Side-chain replacements in a nanobody against a DUF1653 protein

Target, a DUF1653 domain-containing protein from Candidatus Kaiserbacteria: MIETLRENPKEVFKKGDLVKFKEGIDLTAFGSEFQAATAYRVLHFEHHDDEGGDAVWIGPNDMSPQDVEDFQPELAVELRQEKYKRVFPVATAHLRKVLN

Starting nanobody (VHH): EVQLVESGGGLVQTGDSLRLSCAASGSTFRFSIVAWFRQAPGKQRELVARVFFGDFTSYADFAKVRFTISRDTAKQTVYLQMSSLRPEDTAVYYCAVWVGTDSYWGQGTQVTVSS

The predicted pose of the binder on its target:
Amino acid sequence: MIETLRENPKEVFKKGDLVKFKEGIDLTAFGSEFQAATAYRVLHFEHHDDEGGDAVWIGPNDMSPQDVEDFQPELAVELRQEKYKRVFPVATAHLRKVLN
Amino acid sequence: EVQLVESGGGLVQTGDSLRLSCAASGSTFRFSIVAWFRQAPGKQRELVARVFFGDFTSYADFAKVRFTISRDTAKQTVYLQMSSLRPEDTAVYYCAVWVGTDSYWGQGTQVTVSS
């Protein structure tokens, strides 16, 4: 199966989507867990009118479906649950959906 | 365009505290991932701490206890508070931000910790 990235300035992101960082982006500022060729799982979408755009919480694409389904930001922010330690909020402007 | 100016480095003694600052101009700072990195002589640059969207923070293992990253959105400034400094913390500390498709790096600020 050939993985195809779609360019869409108004892409809608939802829980369960697979995403990659947009091409040409220097990811070294984000740390070693963020790589251009790696797909990430969307766990949560946030709309923000007054924050300069939308954000998604992304994590490893090998997380269990139940952990993805159960995720809410407070589990990472306030409760700091270990299973969500690699889940991070990223502005949607940096991301593209992955198509089969 | 984002311009980054780091400050706060210097020569300190083991056990001292030091606060680094990274001032940004241009785009809205809190919508970027902001990171501090450090590079000691002869070593690879390594991540210290990050601030993500919504002020979510994460740390490298060596920094979790002794270092705190924070952000003042009104001043568009990110801080790295370093406590209980050790000689192995000696390095050039860099801040970096990612805005849109571009990444920006500061010039670095030297931190030297003497015994």

At the site, the target's loop from Ile25 to Glu33 meets the binder's Ile33 (CDR1), Arg50 (CDR2), Trp98 and Thr101 (CDR3), and framework Phe37 and Trp105. The target's Trp57, Val77, Phe88 and Pro89 form a hydrophobic patch under CDR2, while its helical His94 faces CDR3. Numbering is sequential along each chain, with no antibody scheme applied.

All structures and binding changes here are computed, not measured in the lab. Each round makes replacements in the incumbent, the best design so far.

Round 1. In the F31L, I33L variant, predicted recognition of the target improves over the starting design. Both replacements lie in CDR1. Phe31 has no stable partner, whereas Leu31 rests against the target's Glu51 and Gly52. Leu33 keeps isoleucine's contact with target Phe30 and adds Ala29, perhaps because its branch sits farther from the backbone. Either replacement could be responsible, and both carry forward.

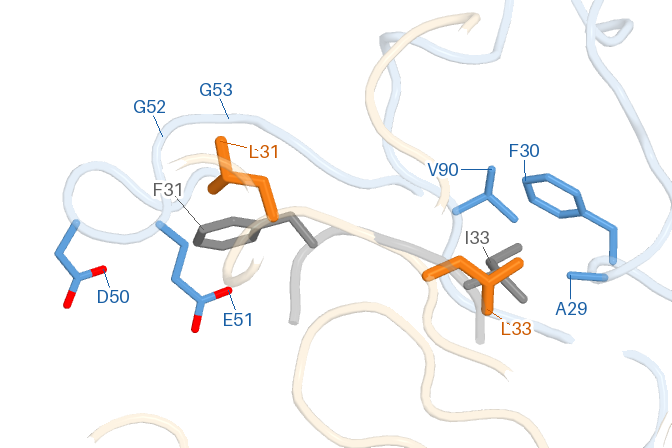
F31L and I33L, with old side chains gray, new ones orange, and target residues, including Ala29, Phe30, Glu51 and Gly52, blue. In every panel, a dashed line is a polar contact in that particular model; the text goes by what most predictions agree on, which may be fewer bonds.

Round 2. For the F53P variant, the modelled strength of binding grows. In CDR2, Phe53 lies against the target's His48 and Ala55. Proline keeps Ala55 and trades His48 for the target strand of Pro89, Val90 and Ala91, which its compact nonpolar ring may fit better. The binder's Ser32 also gains a hydrogen bond to target His94. Pro53 is kept.

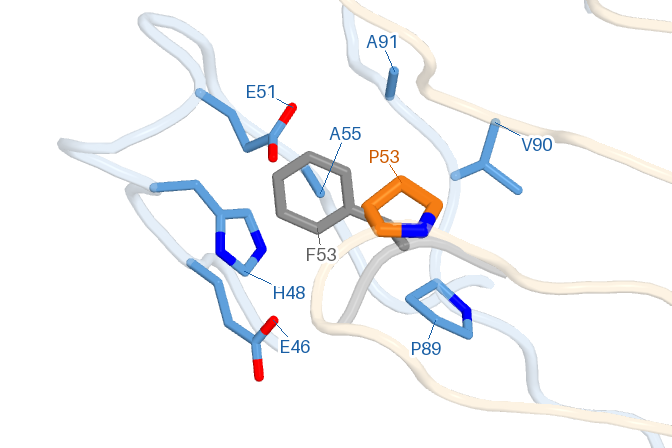
F53P near target His48, Ala55, Pro89, Val90 and Ala91.

Round 3. Introduced together, S32D and G100S are a neutral change for predicted binding. In CDR1, Asp32 exchanges serine's hydrogen bond to target His94 for packing against Ala91 and His94. In CDR3, Ser100 bonds to that histidine through its backbone, as glycine does, and the binder's Ser103 picks up contact with target Asp26. The incumbent stays.

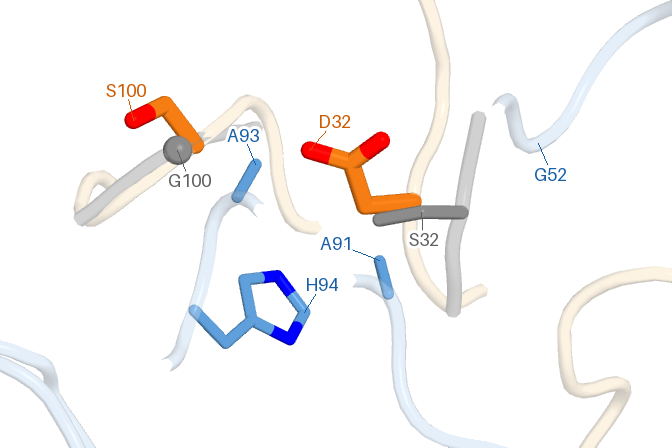
S32D and G100S with target Gly52, Ala91, Ala93 and His94.

Round 4. The G54R, T101D mutant has diminished target binding in the model. Gly54 in CDR2 only grazes target His48, while arginine forms a salt bridge with target Glu46. In CDR3, however, Thr101 leans on target Lys22, and aspartate makes only glancing contacts. The binder's Ser32 and Pro53 also lose their links to target His94 and Ala55, respectively. These losses seem to outweigh the salt bridge, and the pair is dropped.

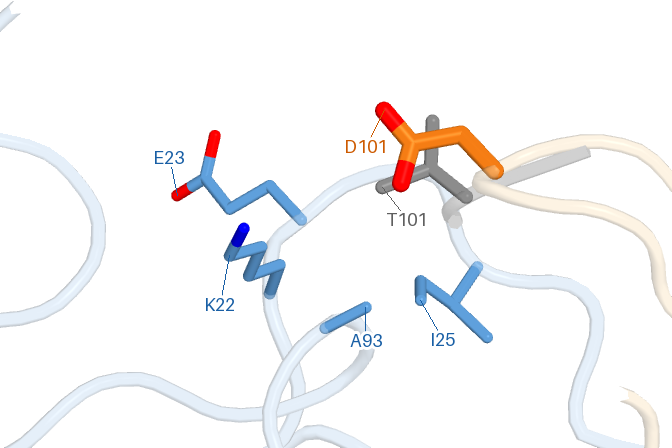
T101D beside target Lys22, Glu23, Ile25 and Ala93.

Round 5. With S32D and F52Y, the design is expected to rank far below the incumbent as a binder. Asp32 again gives up the hydrogen bond to target His94. Phe52 in CDR2 covers the target's Phe88 and Pro89, but tyrosine retains only Pro89. The pose shifts, and binder Trp98 leaves target Phe30. Since S32D is tolerated in round 3, a hydroxyl at the hydrophobic patch is the likelier cause, though it is not tested alone. Neither replacement is kept.

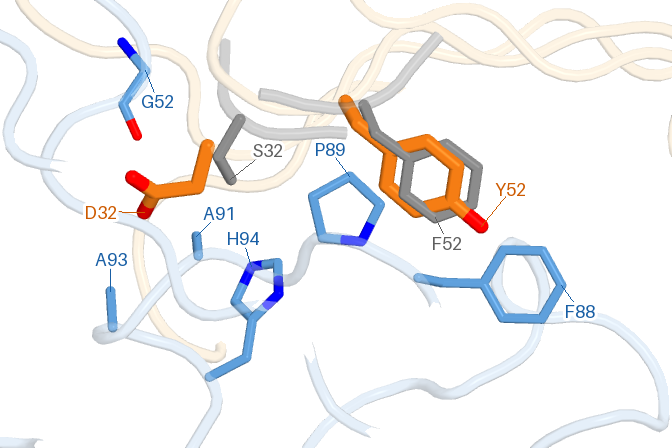
F52Y and S32D with target Phe88, Pro89, Ala91 and His94.

Round 6. In the L33M, W98R variant, predicted recognition is far poorer than in the incumbent. Beforehand, Leu33 touches target Phe30, and Trp98 spans the target's Ile25, Asp26, Ala29, Phe30 and His94, hydrogen bonding to the Asp26 backbone. The variant cannot be placed reliably, so its contacts are unknown. A positive charge in this partly nonpolar space may be costly, but methionine could contribute too. Both are discarded.

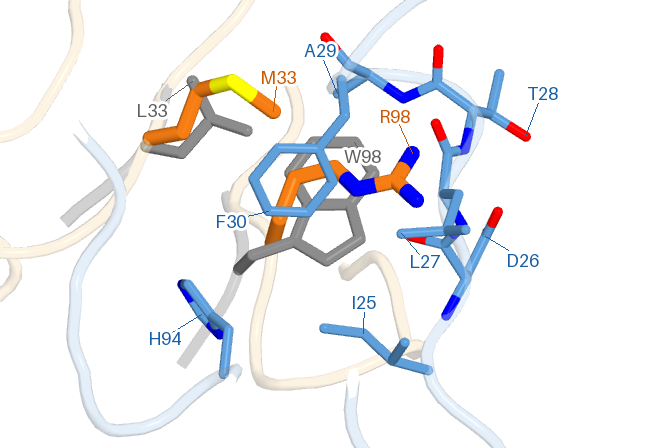
W98R and L33M laid onto the earlier design's pose, near target Asp26, Ala29, Phe30 and His94.

Round 7. For the L31F, G100D variant, the computed strength of binding grows. Leu31 has by now no lasting target contact, and the restored phenylalanine only brushes target Gly52. Asp100 keeps the backbone hydrogen bond to target His94. These contacts explain little, so the effect may be indirect: the binder's Arg30, Ser32 and Arg50 gain interactions with target Gly52, His94 and Ala29, respectively, although its Trp98 loses target Phe30. This variant becomes the incumbent.

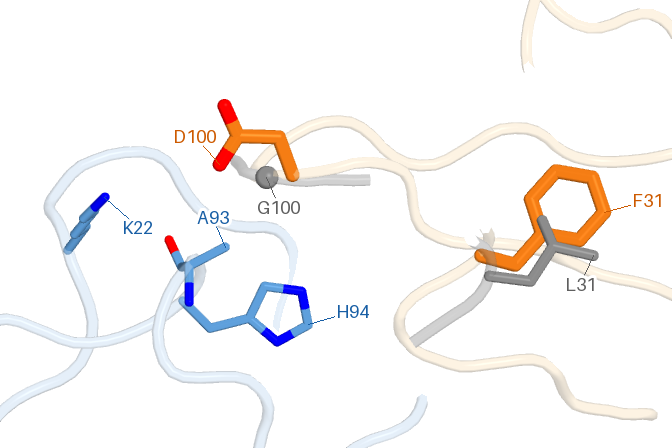
G100D and L31F, shown with target Lys22, Ala93 and His94.

Round 8. Introduced into this binder, S32L and W98N are a predicted improvement for binding. Leu32 gives up serine's hydrogen bond to target His94 and packs against Ala91 and His94. Asn98 sheds tryptophan's contacts with target Asp26 and Ala29, but touches Phe30 and hydrogen bonds to His94. The positions appear to trade roles, with 98 now the histidine's polar partner. Among other shifts, binder Thr101 gains a backbone-to-backbone bond with target Asp26, and binder Phe52 exchanges target Phe30 for Phe34. Both replacements carry forward.

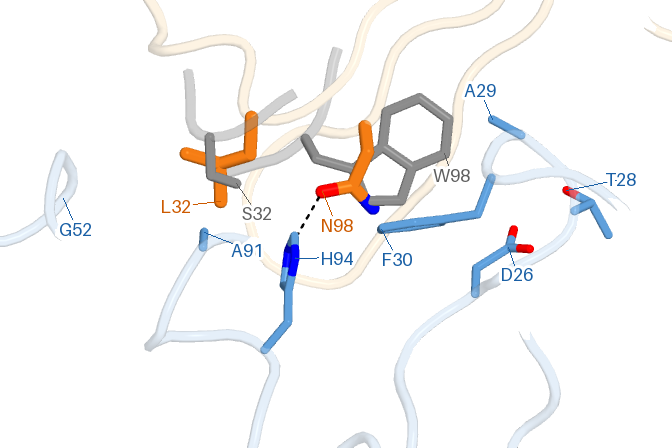
W98N and S32L among target Asp26, Phe30, Ala91 and His94.

Round 9. The D100E, T101A, S103T mutant shows enhanced target binding in the model. These CDR3 positions all keep their hydrogen bonds, 100 to target His94, and 101 and 103 to the backbone of target Asp26. Alanine loses threonine's packing against target Ile25, so local contacts do not explain the gain. In CDR2, the binder's Gly54 now pairs backbones with target Glu51, and its Asp55 touches that residue despite their like charges. All three replacements are kept.

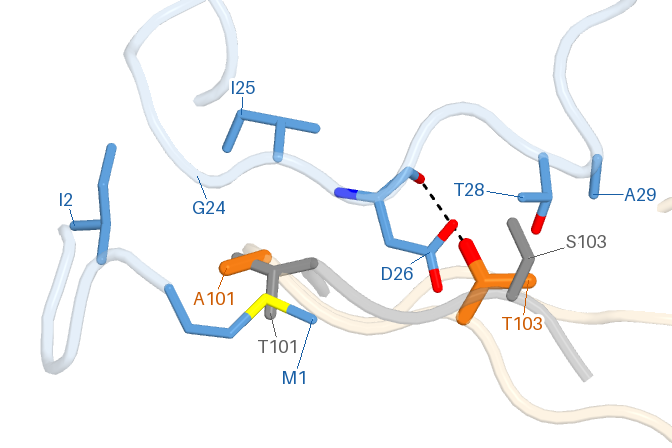
T101A and S103T beside target Ile25, Asp26, Thr28 and Ala29.

Round 10. With P53E, the design is predicted to rank far below the incumbent as a binder. Pro53 nestles among the target's Gly52, Ala55, Val90 and Ala91. Glutamate holds only Ala91 and brings a negative charge close to target Glu51, whose backbone bond with binder Gly54 disappears. Repulsion and lost nonpolar packing probably both matter. Proline stays.

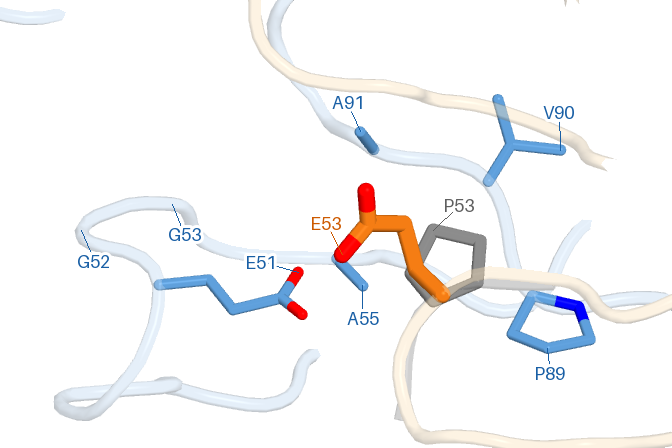
P53E among target Glu51, Gly52, Ala55, Val90 and Ala91.

Round 11. In the F52V, S58T, D102K variant, modelled recognition is far poorer than in the incumbent. Phe52 reaches the target's Phe34, Phe88 and Pro89, whereas valine reaches only Pro89. Thr58 in CDR2 firms up a faint contact with target Phe88, and Lys102 in CDR3 loses a faint one with target Asp26. The binder's Pro53 and Gly54 lose contacts too. The missing ring plausibly unsettles CDR2, but the replacements are not separated, and none is kept.

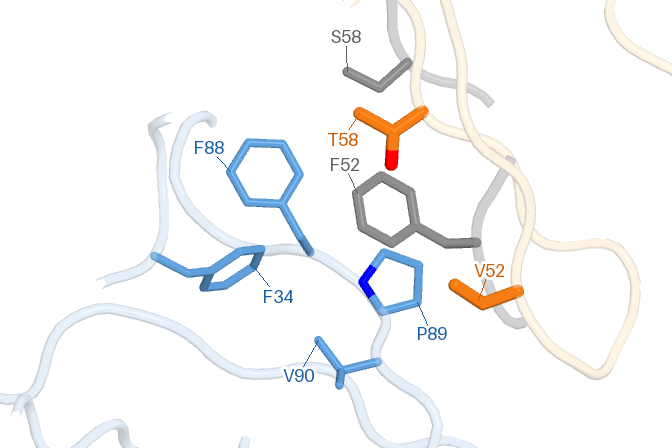
F52V and S58T with target Phe34, Phe88, Pro89 and Val90.

Round 12. For the F52A, F56I variant, the expected strength of binding shrinks sharply. Ala52 no longer reaches target Phe34. Phe56, also in CDR2, lies across the target's Trp57, Val77, Phe88 and Pro89, and isoleucine misses Phe88. The binder's Gly54 and Asp55 also let go of target Glu51. Smaller aliphatic side chains apparently cannot cover this patch as the rings do, and the incumbent stands.

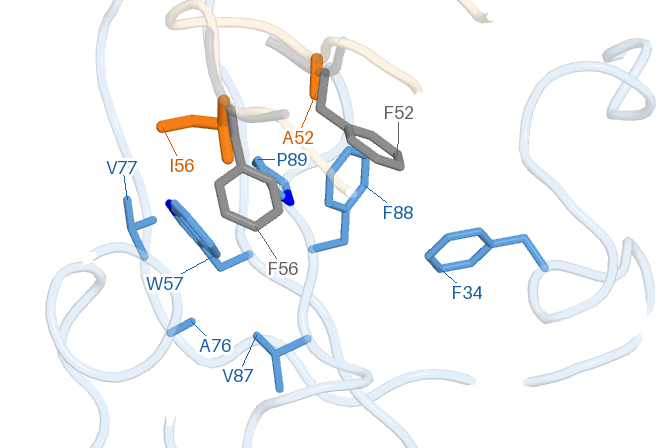
F52A and F56I against target Phe34, Trp57, Val77, Phe88 and Pro89.

Round 13. Introduced alone, F56W is a setback for predicted binding. Tryptophan retains the target's Trp57, Val77 and Pro89 and adds a hydrogen bond to its Glu46, but loses Phe88. This suggests that the fit of the ring counts for more here than extra size or a polar bond. Phe56 remains.

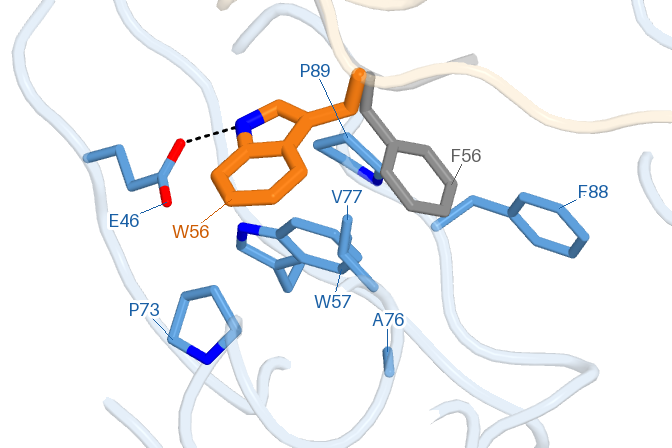
F56W with target Glu46, Trp57, Val77, Phe88 and Pro89.

Round 14. The R30Q, R50H mutant has greatly diminished target binding in the model. In the incumbent, Arg30 in CDR1 rests on the target's Gly52 and Gly53, while Arg50 bonds to the backbone of target Phe30 and forms a salt bridge with Glu33. The variant yields no trustworthy pose. Histidine, shorter and mostly uncharged, is unlikely to reproduce that bridge, although glutamine may share the blame. Both are dropped.

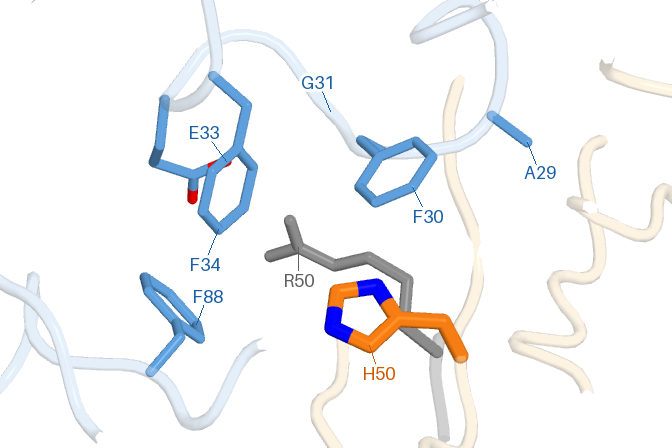
R50H laid onto the earlier design's pose, near target Phe30, Glu33 and Phe34.

Round 15. With L33I and F56I, the design is expected to rank far below the incumbent as a binder. Ile33 keeps target Phe30 but swaps Ala29 for Leu27 and His94. Ile56 holds the target's Trp57 and Pro89 and loses Val77 and Phe88. Binder Ala101 also loses its backbone bond with target Asp26. Thinner coverage of the hydrophobic patch fits rounds 12 and 13, though position 33 may contribute. The incumbent is unchanged.

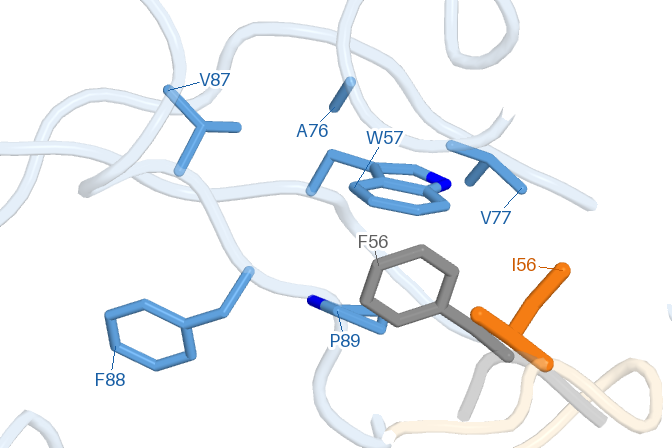
F56I against target Trp57, Val77, Phe88 and Pro89.

Round 16. In the E100Y, D102P variant, predicted recognition is about equal to the incumbent's. Tyr100 preserves the backbone hydrogen bond to target His94 and adds packing against Ala93, while Pro102, like aspartate, only skims target Asp26. Neither CDR3 side chain seems to bear much of the interface. The pair is not adopted.

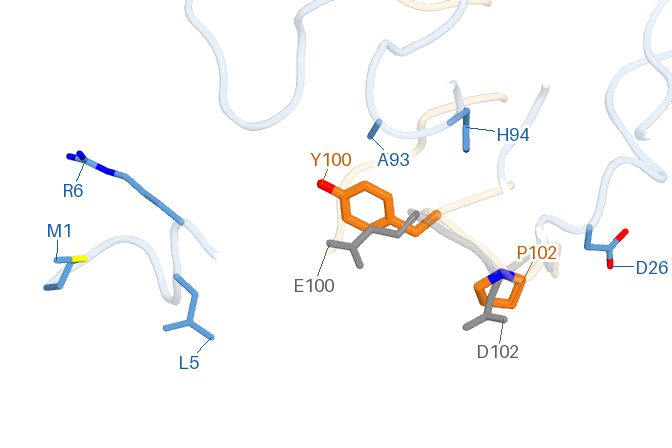
E100Y and D102P with target Asp26, Ala93 and His94.

The best design overall is the one from round 9, which differs from the start by S32L, I33L, F53P, W98N, G100E, T101A and S103T. It is predicted to bind far better than the starting nanobody, and its interface is modelled with confidence.

Final sequence: EVQLVESGGGLVQTGDSLRLSCAASGSTFRFLLVAWFRQAPGKQRELVARVFPGDFTSYADFAKVRFTISRDTAKQTVYLQMSSLRPEDTAVYYCAVNVEADTYWGQGTQVTVSS

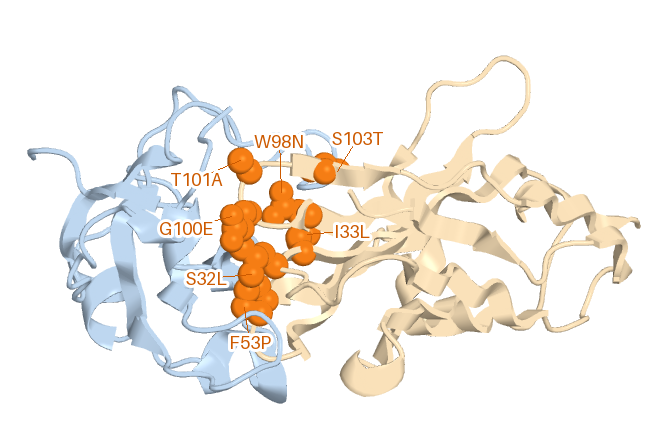
The final complex, with the target pale blue, the binder pale orange, and side chains that differ from the start as orange spheres.

Against this target, the predictions favor a closely fitted, nonpolar CDR2 surface. The binder's Phe52 and Phe56 cover the patch around target Phe88 and Pro89, and Pro53, the only gain traced to a single replacement, sits against target Ala55, Val90 and Ala91. Nearby, binder Arg50 supplies a long, positive side chain for target Glu33. The favored design also has leucines at binder positions 32 and 33, against target His94 and Phe30, and a small polar Asn98 that reaches both, though each arrives alongside another replacement.

The binder's framework Phe37 and Trp105 cover target Ala29, and its small Ala101 and Thr103 hydrogen bond to the backbone of target Asp26. Binder position 100 holds target His94 through its own backbone and accepts varied side chains. The predictions disfavor glutamate at binder position 53, close to target Glu51, and tryptophan at binder position 56. Less directly, since the evidence comes from combined replacements, they also argue against replacing the binder's Phe52 or Arg50, shrinking its Phe56, or placing arginine at position 98.